# Mutating a nanobody against an ArsR family regulator

The target is an ArsR family transcriptional regulator from Archaeoglobaceae.

Target sequence: MREVIRMFVRDLDLIRFIEGNNGICISDVARRLKMPYSTAYVKVHRLEKAGLLDFEYVSGKKTIKLTETAIELIQALEMIEREKKELKH

Starting nanobody, numbered sequentially along the chain: QVQLQESGGGLVQAGGSLRLSCAASGNIFNIIFQGWYRQAPGKEREFVAGIIGGGGTIYADSVKGRFTISRDNAKNTVYLQMNSLKPEDTAVYYCAVFQVDLPNPYQFKTYWGQGTQVTVSS

Structure prediction before any mutation:
């Protein structure tokens, strides 16, 4: 679990991008985030190994989706961010 | 800056039950994870069960269906209900808290309790 959360906070920008663009492939990640394909490949597979991403075949295309664990962690961060905002009001 | 106090360990017969508690105090903001690890003699510390900050629960396969984690947010306390205990559950059980510091890419801080001994006799 500790390593899962370490990977989550390290690649948070990528995870949030995938949340907003569910069902894309690795080449879309590379193009949209302006990184080399090899970099996107390594990051995506690292997150899949950590249990934060899964691959799904939709109409013959290998697409990326968030796991339930990644969604729960995003929701936890959103609650933390909301609580900070409310305390400052 | 987070202080953790475990309680509830002890000696129990196989098939019995125990309930562990972990009270968190101090700077308890930005907690993304609260849970339990355990360490048996001669083994590495291993994950048991946890609550992700929004309430999602996660369990090690070896304890699924036997252990239940819960949290009392008003007391900042997590509980581990351990049922159908086996001799292989014998270990020191450690409370763990992971705290994040946003908004930039961060490492999180890990806090551990002192541990509570659970001994399951056959």
């Amino acid at each position: 679990m500790r390593e899962v959360i370490r990977m989550f906070v390290r690649d948070l920008d990528l995870i949030r991008f995938i949340e907003g663009n569910n069902g894309i492939c690795i080449s879309d990640v590379a193009r949209r985030l302006k990184m080399p394909y090899s970099t996107a490949y390594v990051k995506v597979h690292r997150l899949e190994k950590a249990g934060l991403l899964d691959f799904e075949y939709v109409s013959g295309k290998k697409t990326i989706k968030l796991t339930e664990t990644a969604i729960e962690l995003i929701q936890a961060l959103e609650m933390i961010e909301r609580e900070k905002k409310e305390l400052k009001h | 800056q987070v202080q953790l106090q475990e309680s509830g360990g002890g000696l129990v017969q196989a098939g019995g039950s125990l309930r562990l508690s972990c009270a968190a105090s101090g700077n308890i903001f930005n907690i993304i994870f609260q849970g339990w690890y355990r360490q048996a003699p001669g083994k590495e510390r291993e994950f048991v069960a946890g609550i992700i900050g929004g309430g999602g629960t996660i369990y090690a396969d070896s304890v699924k269906g036997r252990f239940t984690i819960s949290r009392d947010n008003a007391k900042n306390t997590v509980y581990l209900q351990m049922n159908s205990l086996k001799p292989e559950d014998t270990a020191v059980y450690y409370c763990a808290v992971f705290q994040v510091d946003l908004p930039n890419p961060y490492q999180f801080k890990t806090y551990w309790g002192q541990g509570t001994q659970v001994t399951v006799s056959s």

All structures here are predicted, and every binding outcome is computed from them rather than measured.

1. The mutation F108→W, in the binder's CDR3, reduces predicted binding. In the starting design, F108 rests against target R2, I5 and R6, but with tryptophan the nanobody cannot be placed reliably. The larger double ring may be too bulky for this stretch of helix.

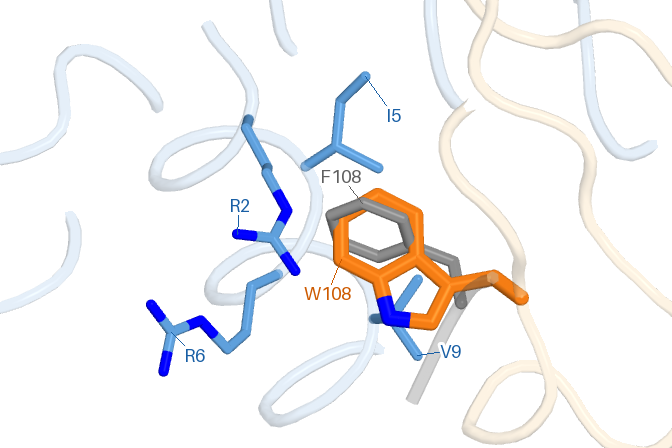
F108→W beside target R2, I5, R6 and V9, with the old side chain gray, the new one orange and target residues blue. Only one of the repeated predictions is pictured each time, with dashes for its possible hydrogen bonds; the description keeps to bonds found in a majority of the models.

2. Together, F33→W in CDR1 and P105→F in CDR3 come out behind in the prediction. Binder F33 sits against target M1 and I5, while P105 only grazes target V9. The variant has no trustworthy docked position. Both mutations add bulk, so crowding is plausible, but neither can be singled out.

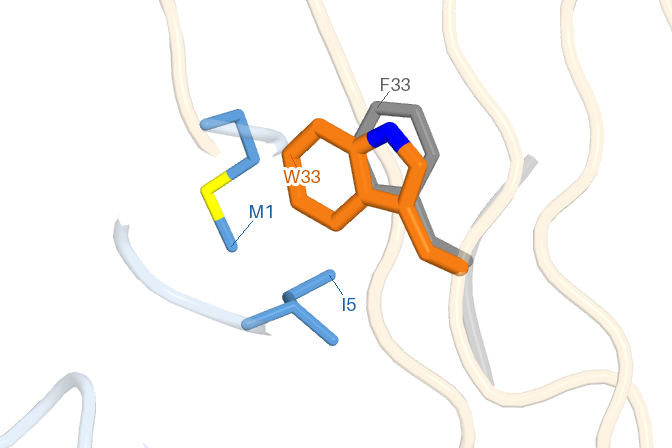
F33→W near target M1 and I5, overlaid on the earlier design's pose.

3. I31→P in CDR1 is predicted to destabilize the complex. The isoleucine makes only glancing contact with target I80, which hardly explains why the binding mode becomes uncertain. Proline restricts the backbone and may distort the loop carrying binder I32 and F33.

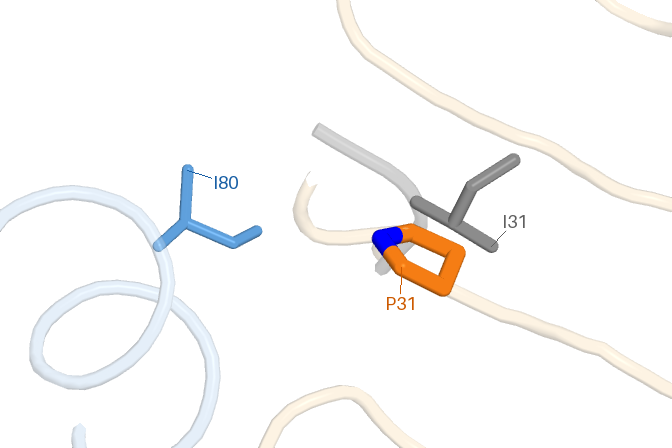
I31→P near target I80, overlaid on the earlier design's pose.

4. For F108→S, the predicted effect is negative. Small, polar serine replaces the ring that covers target R2, I5 and R6, and no dependable complex emerges. The site probably needs some nonpolar surface to meet target I5 and the hydrocarbon stems of the arginines.

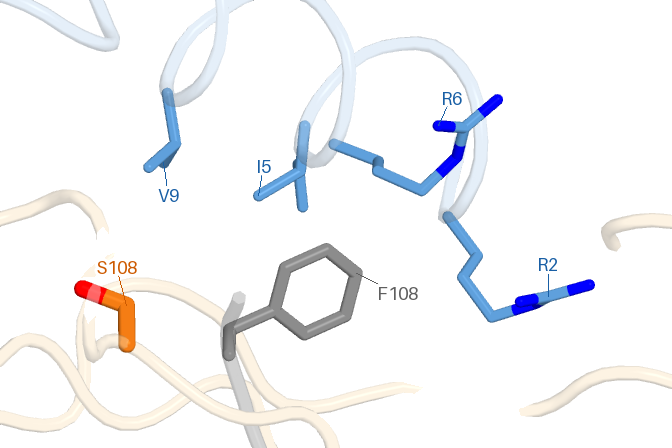
F108→S with target R2, I5, R6 and V9.

5. Combining G54→S in CDR2 with L102→K in CDR3 is expected to hurt. Binder G54 brushes target A76 and M79, and L102 lies against target L77 and E81. Lysine could in principle pair with that glutamate, but the model is too uncertain to show new contacts. Lost leucine packing or lost glycine flexibility could be responsible.

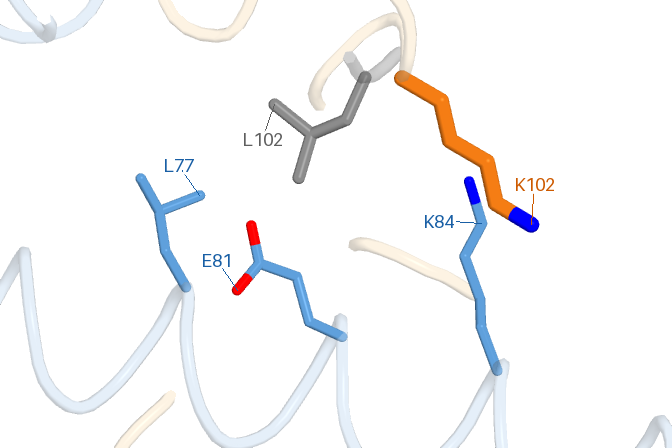
L102→K near target L77, E81 and K84, overlaid on the earlier design's pose.

6. With P105→S and Y106→L, both in CDR3, predicted binding is reduced. Both original residues merely skim target V9, yet the variant has no well-defined placement. The contacts do not explain this, though a change in loop shape might.

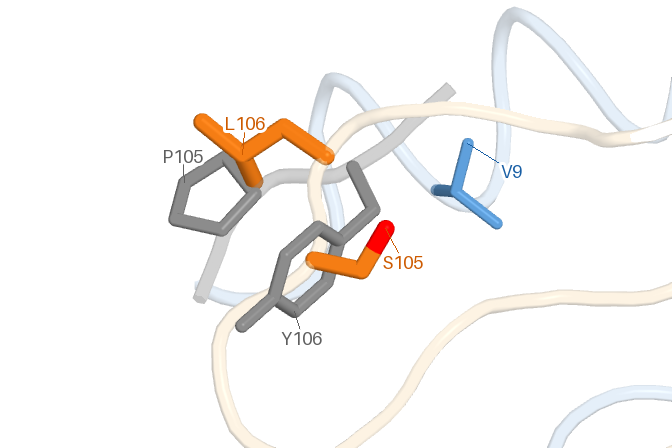
Y106→L and P105→S near target V9, overlaid on the earlier design's pose.

7. The CDR1 pair N30→L and I32→N comes out behind in the prediction. Binder N30 leans on target I80, and I32 fits against a hydrophobic patch of target I5, L73 and L77. After mutation, the docking is unreliable. Burying a polar amide in that patch is probably costly, although N30→L may contribute too.

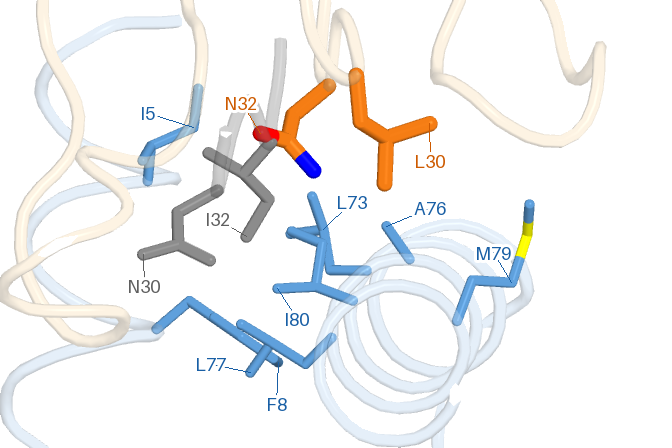
I32→N and N30→L among target I5, F8, L73, A76, L77, M79 and I80.

8. T110→R in CDR3 has a negative predicted effect. The threonine just reaches target R2, so arginine would bring like charges together. Repulsion may be why the prediction settles on no clear arrangement. The starting design remains the current lead.

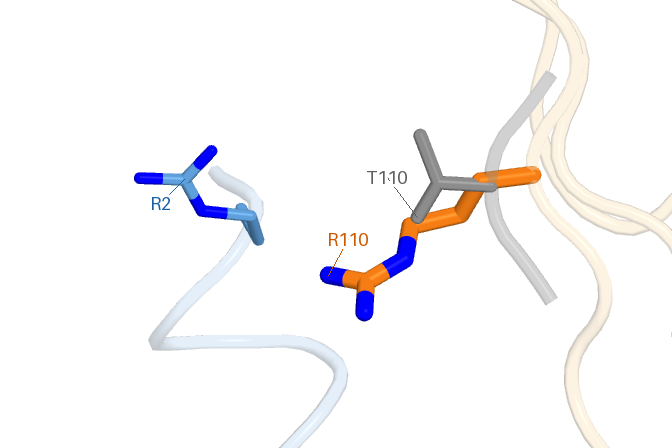
T110→R beside target R2.

9. F108→V improves predicted binding. Where phenylalanine meets target R2, I5 and R6, valine meets I5 and V9, and binder L102 gives up its contact with target E81. Since tryptophan and serine both fall behind, the likely preference is for a compact hydrophobic side chain to match these aliphatic neighbours. This variant becomes the current lead.

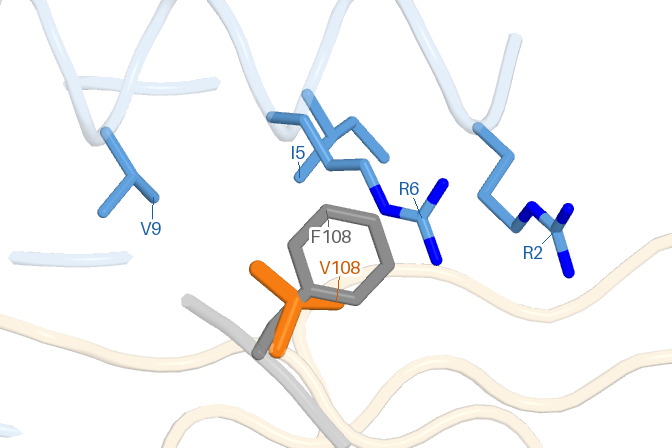
F108→V with target R2, I5, R6 and V9.

10. The CDR2 mutations I52→L, G53→A and G56→Q are together predicted to stabilize the complex. Binder L52 keeps target E72 and L73 but leaves M1. A53 settles against target A76 and I80, where glycine only grazes A76. Q56 turns a faint touch on target E72 into packing and hydrogen-bonds to target Q75.

Elsewhere, binder I32 trades target I5 and L73 for A76 and I80, and V108 gains target R6. Side chains in place of glycines plausibly fill gaps along the target helix, but the credit belongs to the set. All three are carried forward.

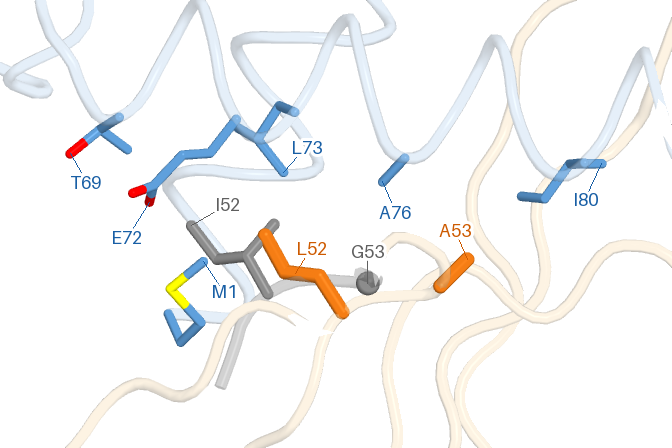
I52→L and G53→A with target M1, T69, E72, L73, A76 and I80.

11. A variant with F98→I and P103→D, both in CDR3, comes out ahead in the prediction. Isoleucine contacts target R2 and I5, just as phenylalanine does, and binder position 103 has no consistent partner before or after. Binder Y106 gains a hydrogen bond to target D13, while V108 loses target I5. The benefit may therefore be indirect, through a resettled loop, and cannot be assigned to either mutation alone. Both join the current lead.

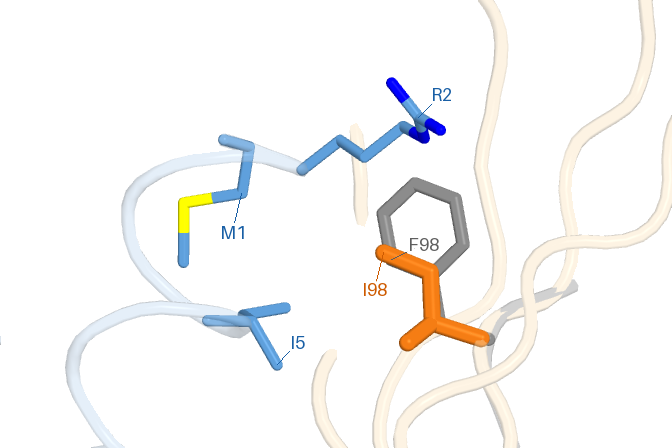
F98→I beside target M1, R2 and I5.

12. F29→Y in CDR1 plus Y106→L in CDR3 reduces predicted binding. Binder F29 rests on target L87, whereas Y29 holds no lasting contact. Binder Y106 lies against target V9 and R10 and hydrogen-bonds to D13, but leucine, lacking both ring and hydroxyl, keeps only R10. Either loss could account for the result, and neither mutation is kept.

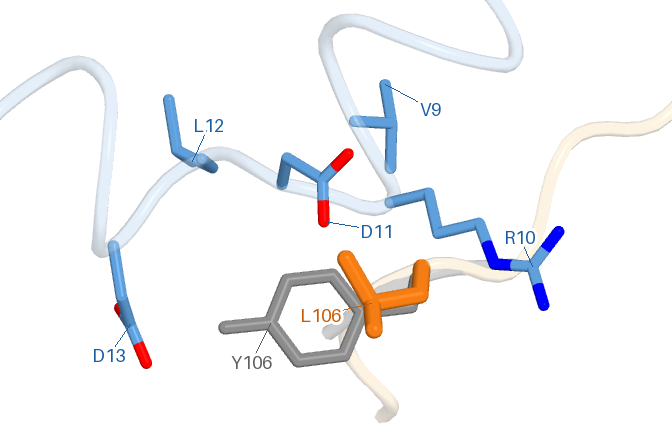
Y106→L with target V9, R10, D11, L12 and D13.

13. T110→E leaves predicted binding essentially unchanged. In the current lead, the threonine sits against target R2. Glutamate reaches both R2 and R6 and forms salt bridges with them, while binder Y37 and W112 gain packing against R2. Negative charge seems better tolerated than the positive charge tried earlier, but the cost of stripping water from charged groups may cancel the attraction. The current lead keeps threonine.

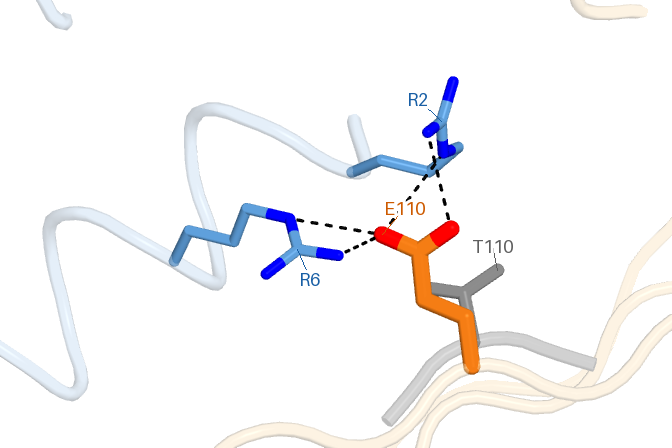
T110→E beside target R2 and R6.

14. N30→G in CDR1 is expected to help. Glycine retains only a trace of the asparagine's contact with target I80, but neighbouring binder F29 now spreads across target I80, E83 and K84. Binder A53 loses target I80, and Y106 loses its hydrogen bond to target D13. Glycine's small size and flexible backbone may let the phenylalanine seat itself well enough to outweigh those losses. This variant becomes the current lead.

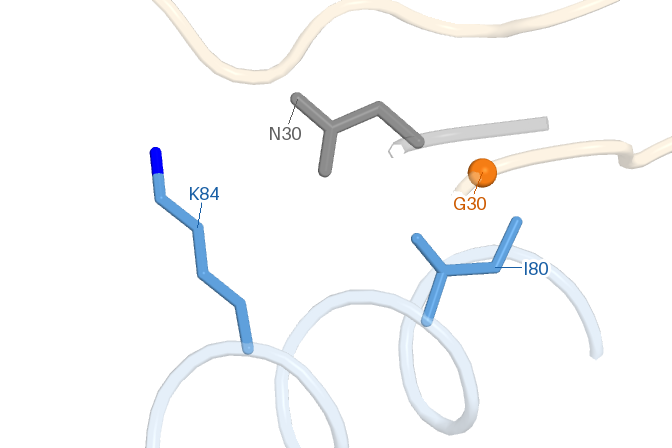
N30→G near target I80 and K84.

15. V100→D in CDR3 sharply reduces predicted binding. Valine nestles against target L77, and with aspartate no credible bound arrangement is found. A carboxylate pressed against leucine would probably shed water without gaining a polar partner. Valine stays.

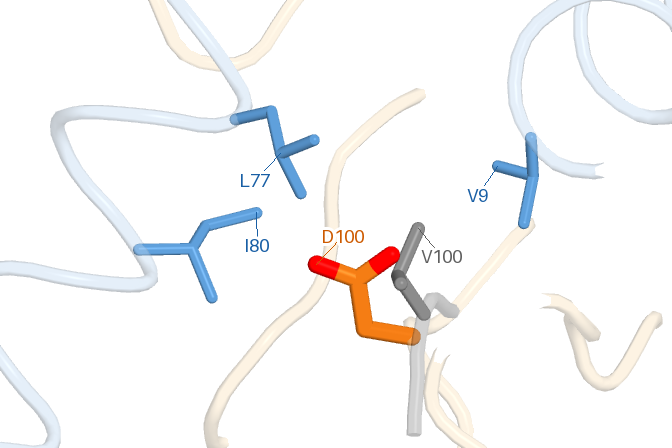
V100→D near target V9, L77 and I80, overlaid on the earlier design's pose.

16. For I32→D in CDR1, the predicted effect is strongly negative. The isoleucine spans target I5, A76, L77 and I80, all nonpolar, whereas the aspartate variant cannot be positioned with any certainty. This patch appears to reject buried charge, which is consistent with the setback for the earlier pair containing I32→N. The current lead stands.

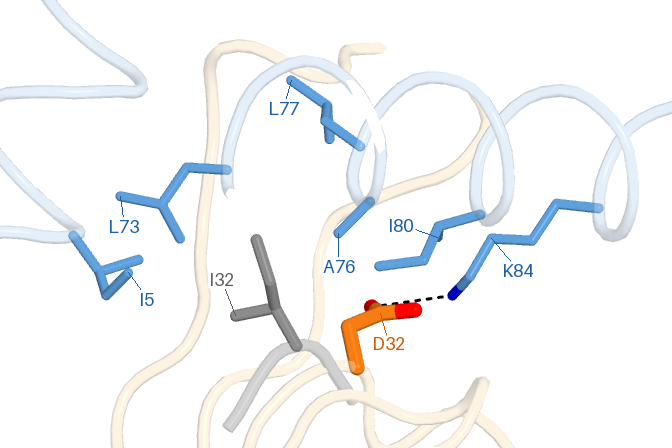
I32→D among target I5, L73, A76, L77, I80 and K84.

The best design overall is variant 14, which comes out far ahead of the start in the prediction and has a confidently modelled interface. It carries N30→G, I52→L, G53→A, G56→Q, F98→I, P103→D and F108→V.

Final sequence: QVQLQESGGGLVQAGGSLRLSCAASGNIFGIIFQGWYRQAPGKEREFVAGILAGGQTIYADSVKGRFTISRDNAKNTVYLQMNSLKPEDTAVYYCAVIQVDLDNPYQVKTYWGQGTQVTVSS

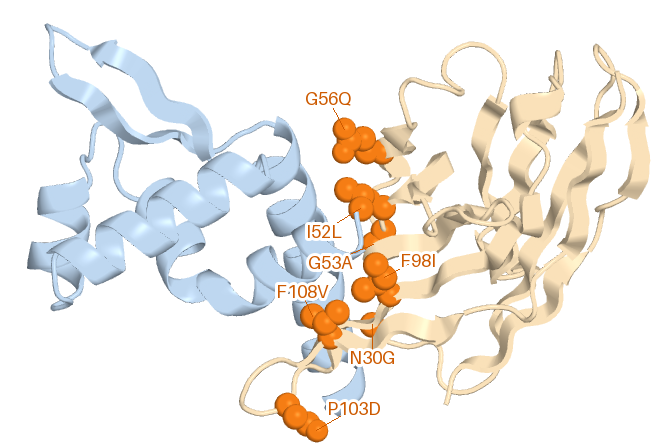
The whole final complex, with the target pale blue, the binder pale orange and side chains that differ from the start as orange spheres.

The predictions favor a largely hydrophobic binder surface covering two helical stretches of the target. Along target E72 to L87, binder F29, I32, L52, A53, V100 and L102 supply nonpolar packing, with Q56 against target E72. In the final model, the backbone of binder L102 hydrogen-bonds to target K84, and Y106 has moved onto target L12, L77 and E81, hydrogen-bonding to the last. Along target M1 to V9, the packing comes from binder F33, F47, I58, I98, V108, T110 and W112, while Y37 hydrogen-bonds to the backbone of target R2.

The clearest predicted preferences on the binder are aliphatic side chains at 32 and 100, a compact hydrophobic one at 108, and glycine at 30 beside the F29 ring. The CDR2 mutations and the pair at 98 and 103 are supported only as groups, as is keeping F29 and Y106. The predictions argue most strongly against aspartate at 32 or 100, and also against tryptophan or serine at 108, proline at 31 and arginine at 110. Adding salt bridges to target R2 and R6 brings no clear predicted gain, so well-fitted nonpolar contact appears to matter more here.